The binder covered a mostly helical patch on the FAS1 domain of protein DEHA2G15708g from Debaryomyces hansenii, where a proline, a methionine and two alanines lay among charged side chains. Every structure and binding outcome described here was predicted by computation, and none was measured.

Target sequence: QNLLQSILPQLQSITIFTGYIRDDPELAMKTADSKQSMIIIAPSDDSISSKLNNLKPWEFPNELTGNSDDDRIVSENLKNFLNGHVIVDFKDKFVTSNDEIIANLVNGKQVKIKQEGSDKFKISTGDKWIKVETVKQVDNGYIFVINDVL

Starting minibinder, 94 residues: QIDISGEAKHFALSSDGKYALFIFRDYDYVDILVYDRKTKDVKHFRLSYDDYVEELMELVKEYDLEFVPYDKVGDLIEEGKYLPRRYVLKAENQ

Co-folded model of the target and the binder:
Amino acid sequence: QNLLQSILPQLQSITIFTGYIRDDPELAMKTADSKQSMIIIAPSDDSISSKLNNLKPWEFPNELTGNSDDDRIVSENLKNFLNGHVIVDFKDKFVTSNDEIIANLVNGKQVKIKQEGSDKFKISTGDKWIKVETVKQVDNGYIFVINDVL
Amino acid sequence: QIDISGEAKHFALSSDGKYALFIFRDYDYVDILVYDRKTKDVKHFRLSYDDYVEELMELVKEYDLEFVPYDKVGDLIEEGKYLPRRYVLKAENQ
Repeated sequence: QNLLQSILPQLQSITIFTGYIRDDPELAMKTADSKQSMIIIAPSDDSISSKLNNLKPWEFPNELTGNSDDDRIVSENLKNFLNGHVIVDFKDKFVTSNDEIIANLVNGKQVKIKQEGSDKFKISTGDKWIKVETVKQVDNGYIFVINDVL
Repeated sequence: QIDISGEAKHFALSSDGKYALFIFRDYDYVDILVYDRKTKDVKHFRLSYDDYVEELMELVKEYDLEFVPYDKVGDLIEEGKYLPRRYVLKAENQ
């Protein structure tokens, strides 16, 4: 059985994001759940390093204070980051066309996805279209690797 | 009497409130505690980081657990770096 949990560690360009998923037990369980149908829009390690204005995913949107609350703030920031890149309970089927599928990220924001070829996808949050560099389809969903952060 | 090093980052409760689950990570290990709040019994699972998810899925089903949102965790969990019984002790001292 081929699941998101099995494929994620094989993708060497997203080791940072895969680690964040693994450190989140709820999301990690969903990636291992054969009844789940989800989409992971995974930012590449390079994009996490270069596209966040010199911030780490654990440093925003909530500012660190330098006190005992920082562990909670780090955890909340990482969860917010993850929730901005995951769609759960995805029921649609992609068909090669220029038509858009609209879905909601876990954080509530909308994302548009279109399939322009067998392995050719683009993703938009409204301002620009981002090319999907790598597509993996498994039994419980899709992984779309991007060289950007949503 | 549980001696777990590391920081518990995740907390779950059964729907009837009888059981609490805590997850701790220490480098190569994930420690999962299931605490019976009535009897004060603790079951302890020390699992590899690579394999913990499968056991966690089984425990969630067995104990009917639901994870607590982070904004509510502070009421039941004290922040610290190496407080192995911190979350368990807080649940016991109600």

The binder's first helix lay across target Pro25, Ala28, Met29 and Ala32, while its strands and a loop reached target Arg22, Asp23, Pro25 and Glu26. Its second helix met target Ser75 and Glu76. Each trial made swaps in the baseline, meaning the best binder up to that point.

Trial 1 changed tyrosine 49 to histidine and phenylalanine 67 to asparagine. The loop tyrosine had touched target Arg22 and hydrogen-bonded to Asp23, and the strand phenylalanine had rested on target Glu26 and Met29. The variant was predicted to bind far more weakly. It could not be placed reliably, perhaps because two large aromatic supports went at once.

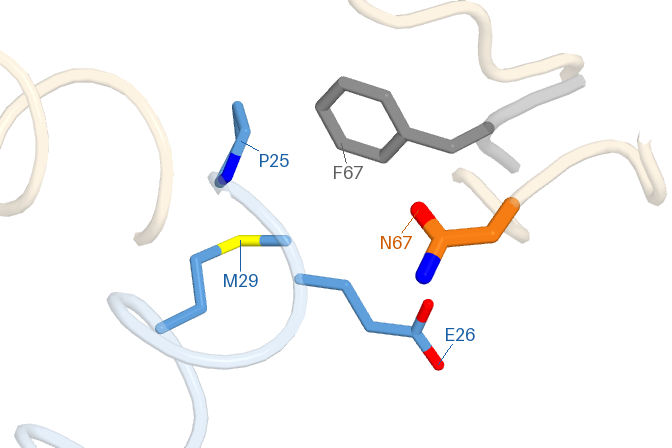
Phenylalanine 67 to asparagine, with the old side chain gray, the new one orange, and target Pro25, Glu26 and Met29 blue. These views use one predicted model apiece and draw its polar contacts as dashes; a bond that most other predictions lack is treated as absent in the text.

Trial 2 swapped valine 53 to threonine, in the first helix against target Ala28 and Met29, and glutamate 79 to asparagine, which had no stable contact. Predicted binding was weaker. The threonine kept both contacts and hydrogen-bonded to target Gln5, but binder Tyr49 lost its hold on target Arg22 and Asp23. A hydroxyl may have suited this nonpolar spot less than a methyl.

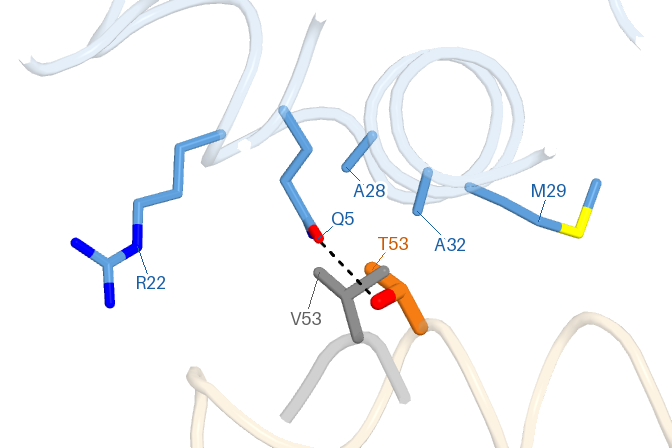
Valine 53 to threonine, with target Gln5, Ala28 and Met29.

Trial 3 combined histidine 10 to tyrosine, tyrosine 49 to valine and tyrosine 52 to asparagine. Binder His10 and Tyr52 had touched target Pro25, Tyr52 also bonding to the target's Arg22 backbone, while Tyr49 had met target Arg22 and Asp23. Much weaker binding was predicted. No dependable arrangement emerged, plausibly because the shorter replacements could not cover what the two tyrosines had.

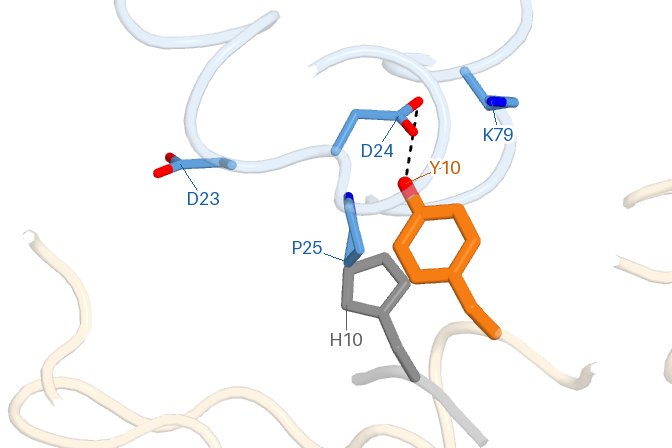
Histidine 10 to tyrosine, near target Asp23, Asp24 and Pro25.

Trial 4 changed tyrosine 49 to tryptophan, beside target Arg22 and Asp23, and glutamate 66 to lysine, off the interface. This design was predicted to bind more tightly and became the baseline. Trp49 lay against target Arg22 without the old hydrogen bond to Asp23. Its broader ring may have made a better surface for arginine, though the swaps were not tested separately.

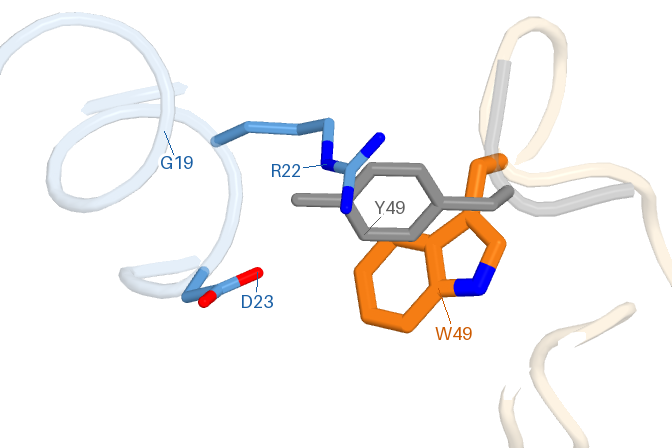
Tyrosine 49 to tryptophan, with target Gly19, Arg22 and Asp23.

In trial 5, glutamate 7 to histidine removed a negative charge near target Asp71. With it came tyrosine 52 to tryptophan, at the bond to the target's Arg22 backbone, and leucine 56 to tyrosine, over target Pro25 and Met29. Modelled binding weakened sharply. The complex had no trustworthy geometry, possibly because two bulkier residues crowded the helix face.

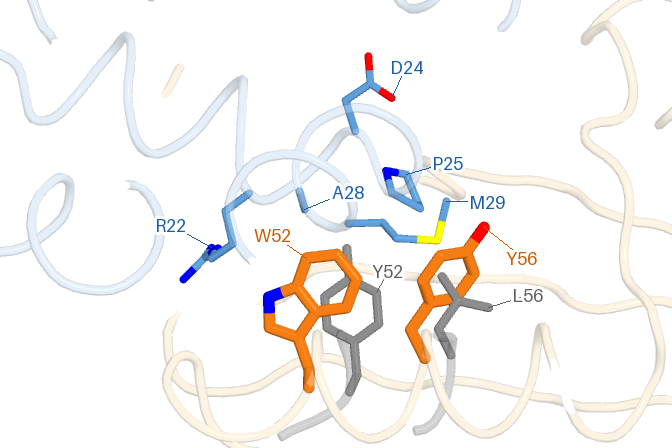
Tyrosine 52 to tryptophan and leucine 56 to tyrosine, with target Arg22, Pro25 and Met29.

Trial 6 repeated glutamate 7 to histidine, near target Asp71, alongside phenylalanine 67 to histidine, where the ring had covered target Pro25, Glu26 and Met29. The pair was predicted to bind far more weakly, with no reliable placement. A smaller, polar ring probably suited that surface poorly, although the position 7 swap, shared with trial 5, could also have been responsible.

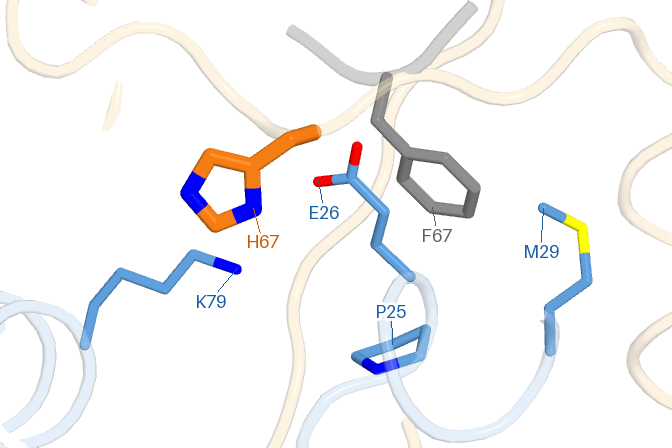
Phenylalanine 67 to histidine, beside target Pro25, Glu26 and Met29.

Trial 7 changed arginine 25 to methionine, tryptophan 49 to tyrosine and tyrosine 70 to leucine. The strand arginine had only grazed target Asp23, the tryptophan had rested on target Arg22, and the second-helix tyrosine had met target Arg72 and Ser75. Tighter binding was predicted, and all three swaps entered the baseline. Met25 lay against target Asp23 and Pro25, Tyr49 stayed on target Arg22, and Leu70 touched target Ser75, Glu76 and Lys79. Methionine may have helped by extending the nonpolar cover around the proline.

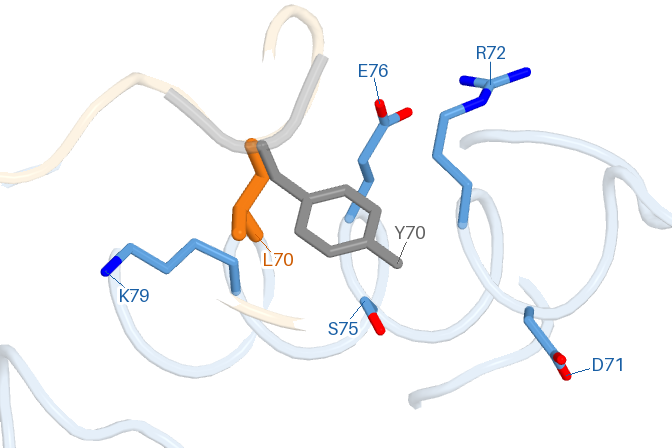
Tyrosine 70 to leucine, with target Arg72, Ser75, Glu76 and Lys79.

Trial 8 altered the first helix through glutamate 54 to asparagine and methionine 57 to histidine. The glutamate had hydrogen-bonded to target Gln5, and the methionine had spanned target Met29, Ala32 and Asp33. Predicted affinity fell steeply. Asn54 scarcely reached the target, and His57 lost target Ala32, suggesting that the reach or flexibility of the old side chains mattered.

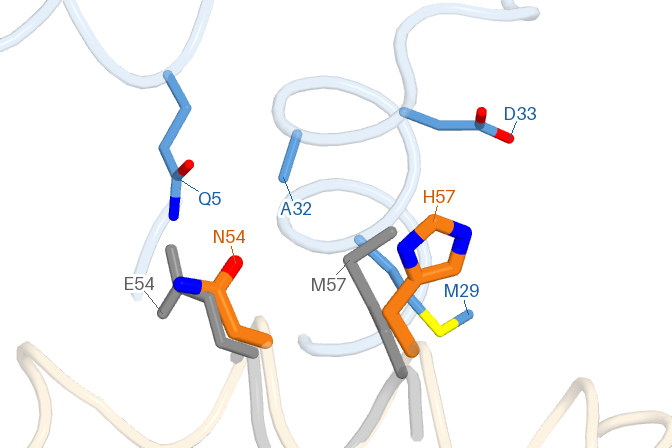
Methionine 57 to histidine and glutamate 54 to asparagine, with target Gln5, Met29, Ala32 and Asp33.

Trial 9 joined serine 5 to aspartate, off the interface, with valine 60 to threonine, on target Met29, and leucine 70 to tyrosine, on target Ser75, Glu76 and Lys79. Predicted binding was essentially unchanged, so the baseline stayed. Thr60 and Tyr70 kept the same partners, which suggested some tolerance at both positions.

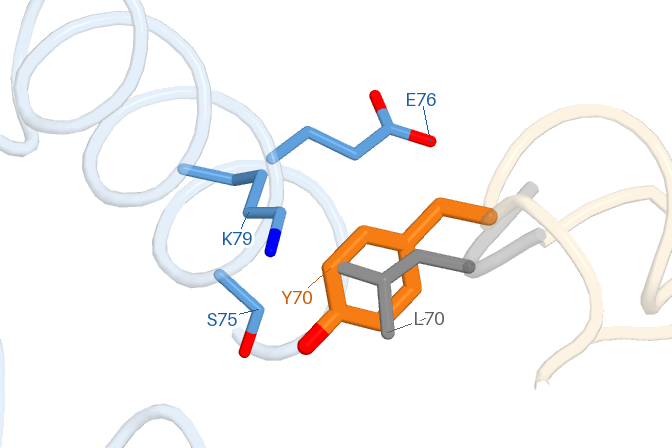
Leucine 70 to tyrosine, against target Ser75, Glu76 and Lys79.

Trial 10 swapped histidine 10 to arginine and leucine 56 to valine. Both had touched target Pro25, and the leucine also Met29. The design was predicted to bind much more weakly. Arg10 formed salt bridges with target Asp24 and Glu26 but approached the positive Lys79. Binder Val56 fell short of target Pro25, and Val60 lost target Met29. The new charge pairs apparently could not offset repulsion or thinner packing.

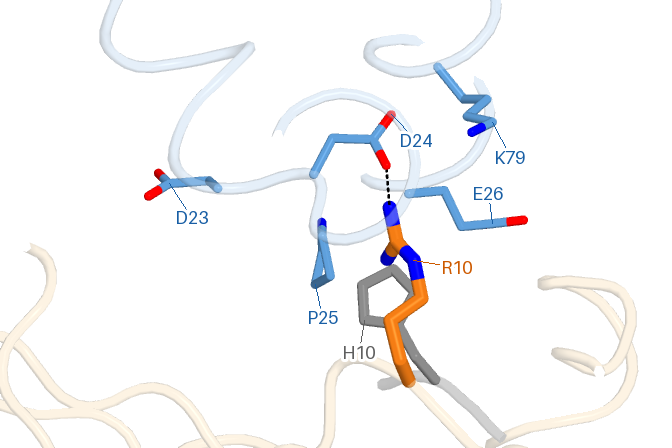
Histidine 10 to arginine, among target Asp24, Pro25, Glu26 and Lys79.

Trial 11 changed histidine 10 to tyrosine, on target Pro25, phenylalanine 24 to tyrosine, without a stable contact, and leucine 70 to proline, on target Ser75, Glu76 and Lys79. It was predicted to bind about as tightly as the baseline and was not kept. Tyr10 held target Pro25 and bonded to the Asp23 backbone, while Pro70 merely brushed target Glu76. The second helix's contacts therefore seemed dispensable, unless gains elsewhere masked their loss.

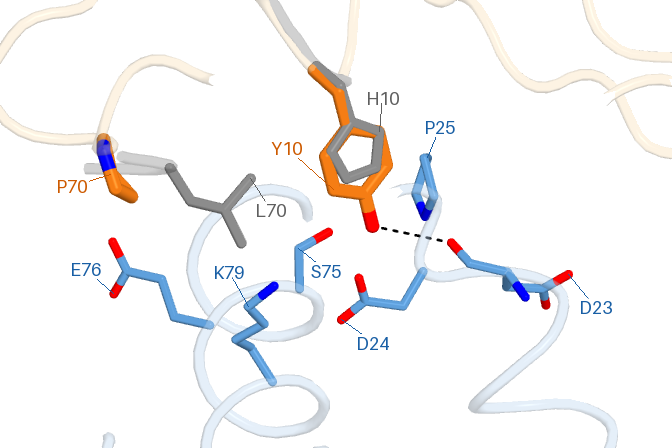
Histidine 10 to tyrosine and leucine 70 to proline, with target Asp23, Pro25, Ser75 and Glu76.

Trial 12 returned methionine 25 to arginine, at target Asp23 and Pro25, and leucine 70 to tyrosine, at target Ser75, Glu76 and Lys79. The prediction was for far weaker binding. Arg25 made a salt bridge with target Asp23 but left Pro25, and Tyr70 kept only target Glu76. Since trial 9 had tolerated that tyrosine, losing methionine was the likelier cause.

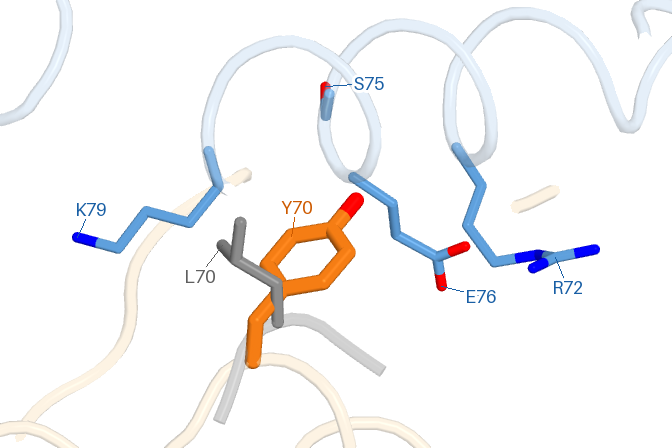
Leucine 70 to tyrosine, with target Arg72, Ser75, Glu76 and Lys79.

Trial 13 paired methionine 25 to tyrosine with phenylalanine 67 to lysine. The methionine had covered target Asp23 and Pro25, and the phenylalanine target Glu26 and Met29. Computed binding was much weaker. The binder's position was too uncertain to assign contacts, but a rigid ring at 25 or a charge at 67 could have disrupted nonpolar packing.

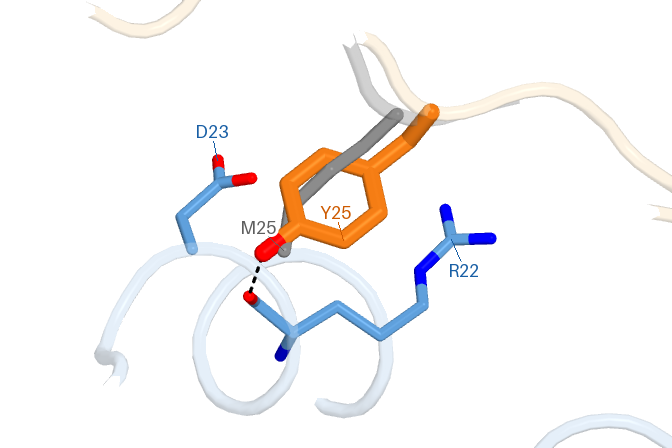
Methionine 25 to tyrosine near target Arg22 and Asp23, with the old binder overlaid on the new pose.

Trial 14 changed aspartate 3 to glutamate, away from the interface, and tyrosine 49 to tryptophan, on target Arg22. Predicted to bind more tightly, this variant became the baseline. Trp49 covered target Arg22 and Asp23, binder His10 bonded to the target's Asp23 backbone, and binder Phe67 regained target Pro25. The echo of trial 4 pointed to tryptophan as the probable contributor.

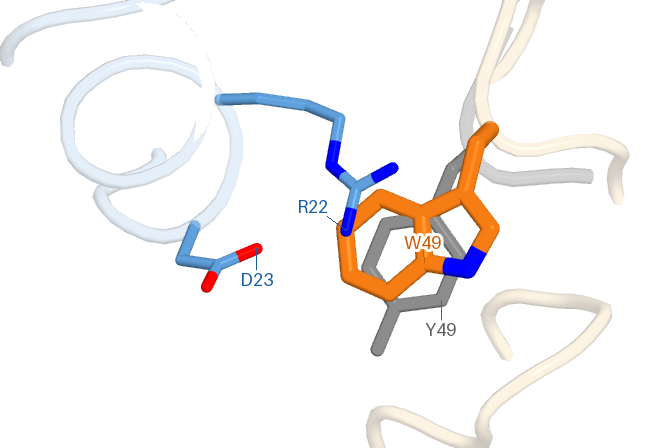
Tyrosine 49 to tryptophan, beside target Arg22 and Asp23.

Trial 15 took tryptophan 49 to tyrosine, at target Arg22 and Asp23, with glutamate 54 to lysine and proline 84 to histidine, neither then in stable contact. Predicted binding was probably weaker. Tyr49 kept only target Arg22, and binder His10 lost its backbone bond, despite new salt bridges elsewhere. This tentatively supported the larger ring.

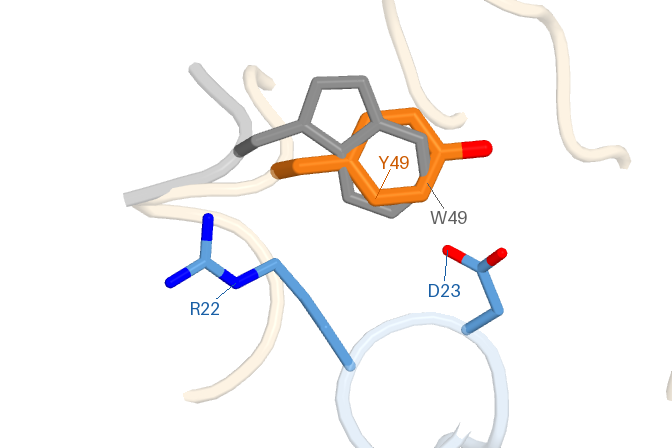
Tryptophan 49 to tyrosine, beside target Arg22 and Asp23.

Trial 16 swapped tryptophan 49 to glutamate, tyrosine 52 to tryptophan and phenylalanine 67 to tyrosine. Together the old rings had engaged target Arg22, Asp23, Pro25, Glu26 and Met29. A large loss of affinity was predicted. The binder shifted: Glu49 hardly met target Arg22, Trp52 lacked the backbone bond, and Tyr67 hydrogen-bonded to target Glu26 but left Pro25 and Met29. Binder His10 and Leu56 also left that proline, so disrupted central packing was a likely cause.

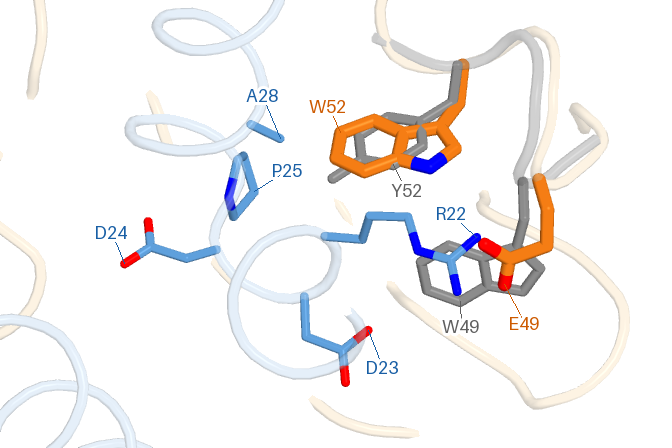
Tyrosine 52 to tryptophan and tryptophan 49 to glutamate, with target Arg22, Asp23, Pro25 and Ala28.

Trial 17 changed histidine 10 to tryptophan, isoleucine 23 to phenylalanine and methionine 25 to lysine. All three strand residues had touched target Pro25, and the histidine and methionine also Asp23. The result was predicted to bind more weakly. Both new rings reached target Pro25, but Trp10 lacked the backbone bond, and Lys25 traded packing for a salt bridge with target Asp23. As in trial 12, that trade appeared unfavorable.

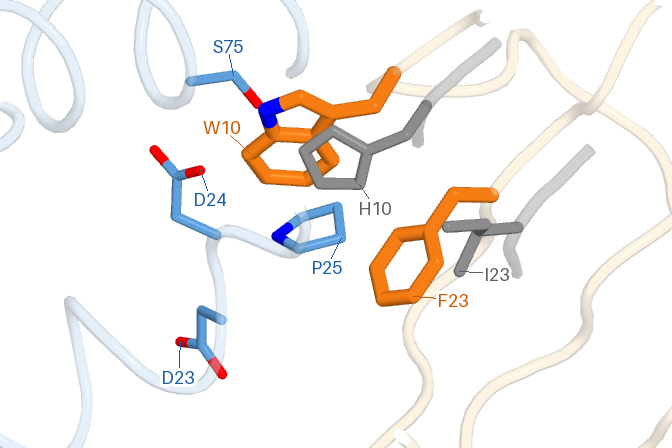
Histidine 10 to tryptophan and isoleucine 23 to phenylalanine, with target Asp23, Asp24 and Pro25.

Trial 18 combined histidine 10 to tyrosine, at target Asp23 and Pro25, with valine 53 to threonine, at target Ala28 and Met29. Modelled binding was far weaker. Both replacements kept their contacts, although binder Met57 lost target Asp33 and Phe67 lost target Pro25. Those changes hardly explained so large a drop, but trials 2 and 11 made threonine the stronger suspect.

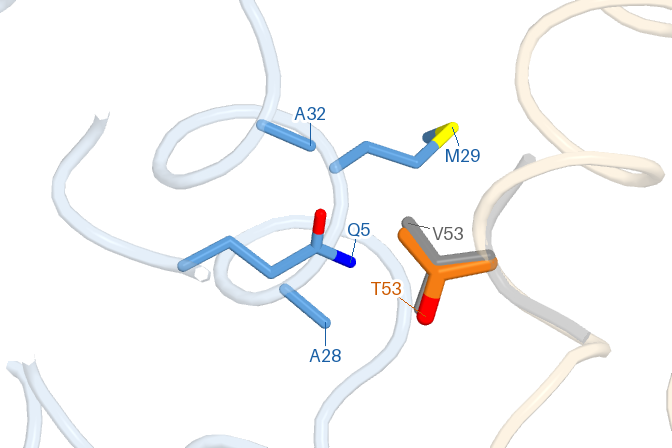
Valine 53 to threonine, among target Gln5, Ala28, Met29 and Ala32.

Trial 19 changed isoleucine 23 to phenylalanine, valine 53 to asparagine and methionine 57 to tryptophan. These residues had collectively covered target Pro25, Ala28, Met29, Ala32 and Asp33. The design was predicted to bind much more weakly. No credible placement was found, and either added bulk or polarity at 53 might have been responsible.

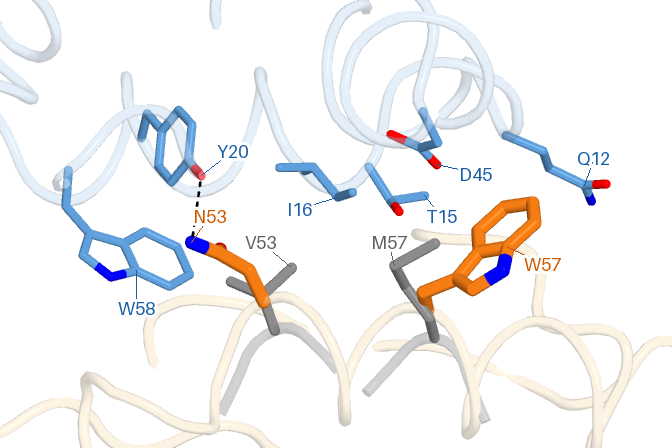
Valine 53 to asparagine and methionine 57 to tryptophan near target Gln12, Ile16, Tyr20 and Trp58, with the old binder overlaid on the new pose.

The best design came from trial 14 and was predicted to bind far more tightly than the start, with a confidently modelled interface. It carried aspartate 3 to glutamate, arginine 25 to methionine, tyrosine 49 to tryptophan, glutamate 66 to lysine and tyrosine 70 to leucine.

Final sequence: QIEISGEAKHFALSSDGKYALFIFMDYDYVDILVYDRKTKDVKHFRLSWDDYVEELMELVKEYDLKFVPLDKVGDLIEEGKYLPRRYVLKAENQ

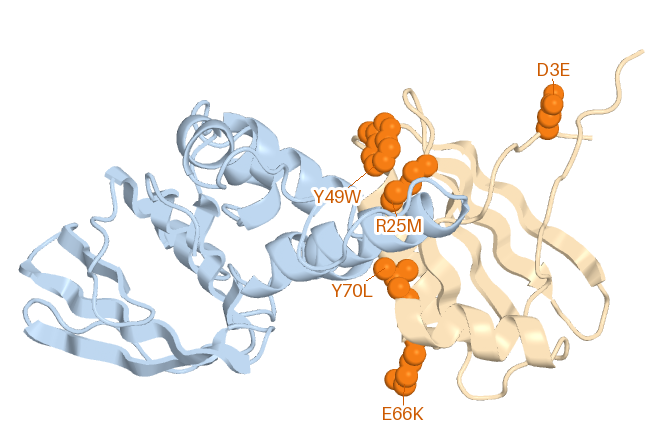
The final complex, with the target pale blue, the binder pale orange and side chains that differ from the start as orange spheres.

The predictions favored close, largely nonpolar cover over target Pro25 and Met29. On the binder, that meant aliphatic Val53, Leu56 and Met57 in the first helix, with Ile23, flexible Met25 and aromatic Phe67 on the strands. They also favored a broad ring at binder position 49, against target Arg22 and Asp23, and rings able to hydrogen-bond to that backbone, as binder Tyr52 and His10 did. Binder positions 60 and 70 seemed more forgiving, and tyrosine was tolerated at 10 in one combination. Because swaps always came in groups, the warnings remained inferences: the predictions disfavored polar residues at 53 or 67, extra bulk at 52 and 56, a shorter side chain at 56, and salt bridges from 10 or 25 gained at the expense of packing.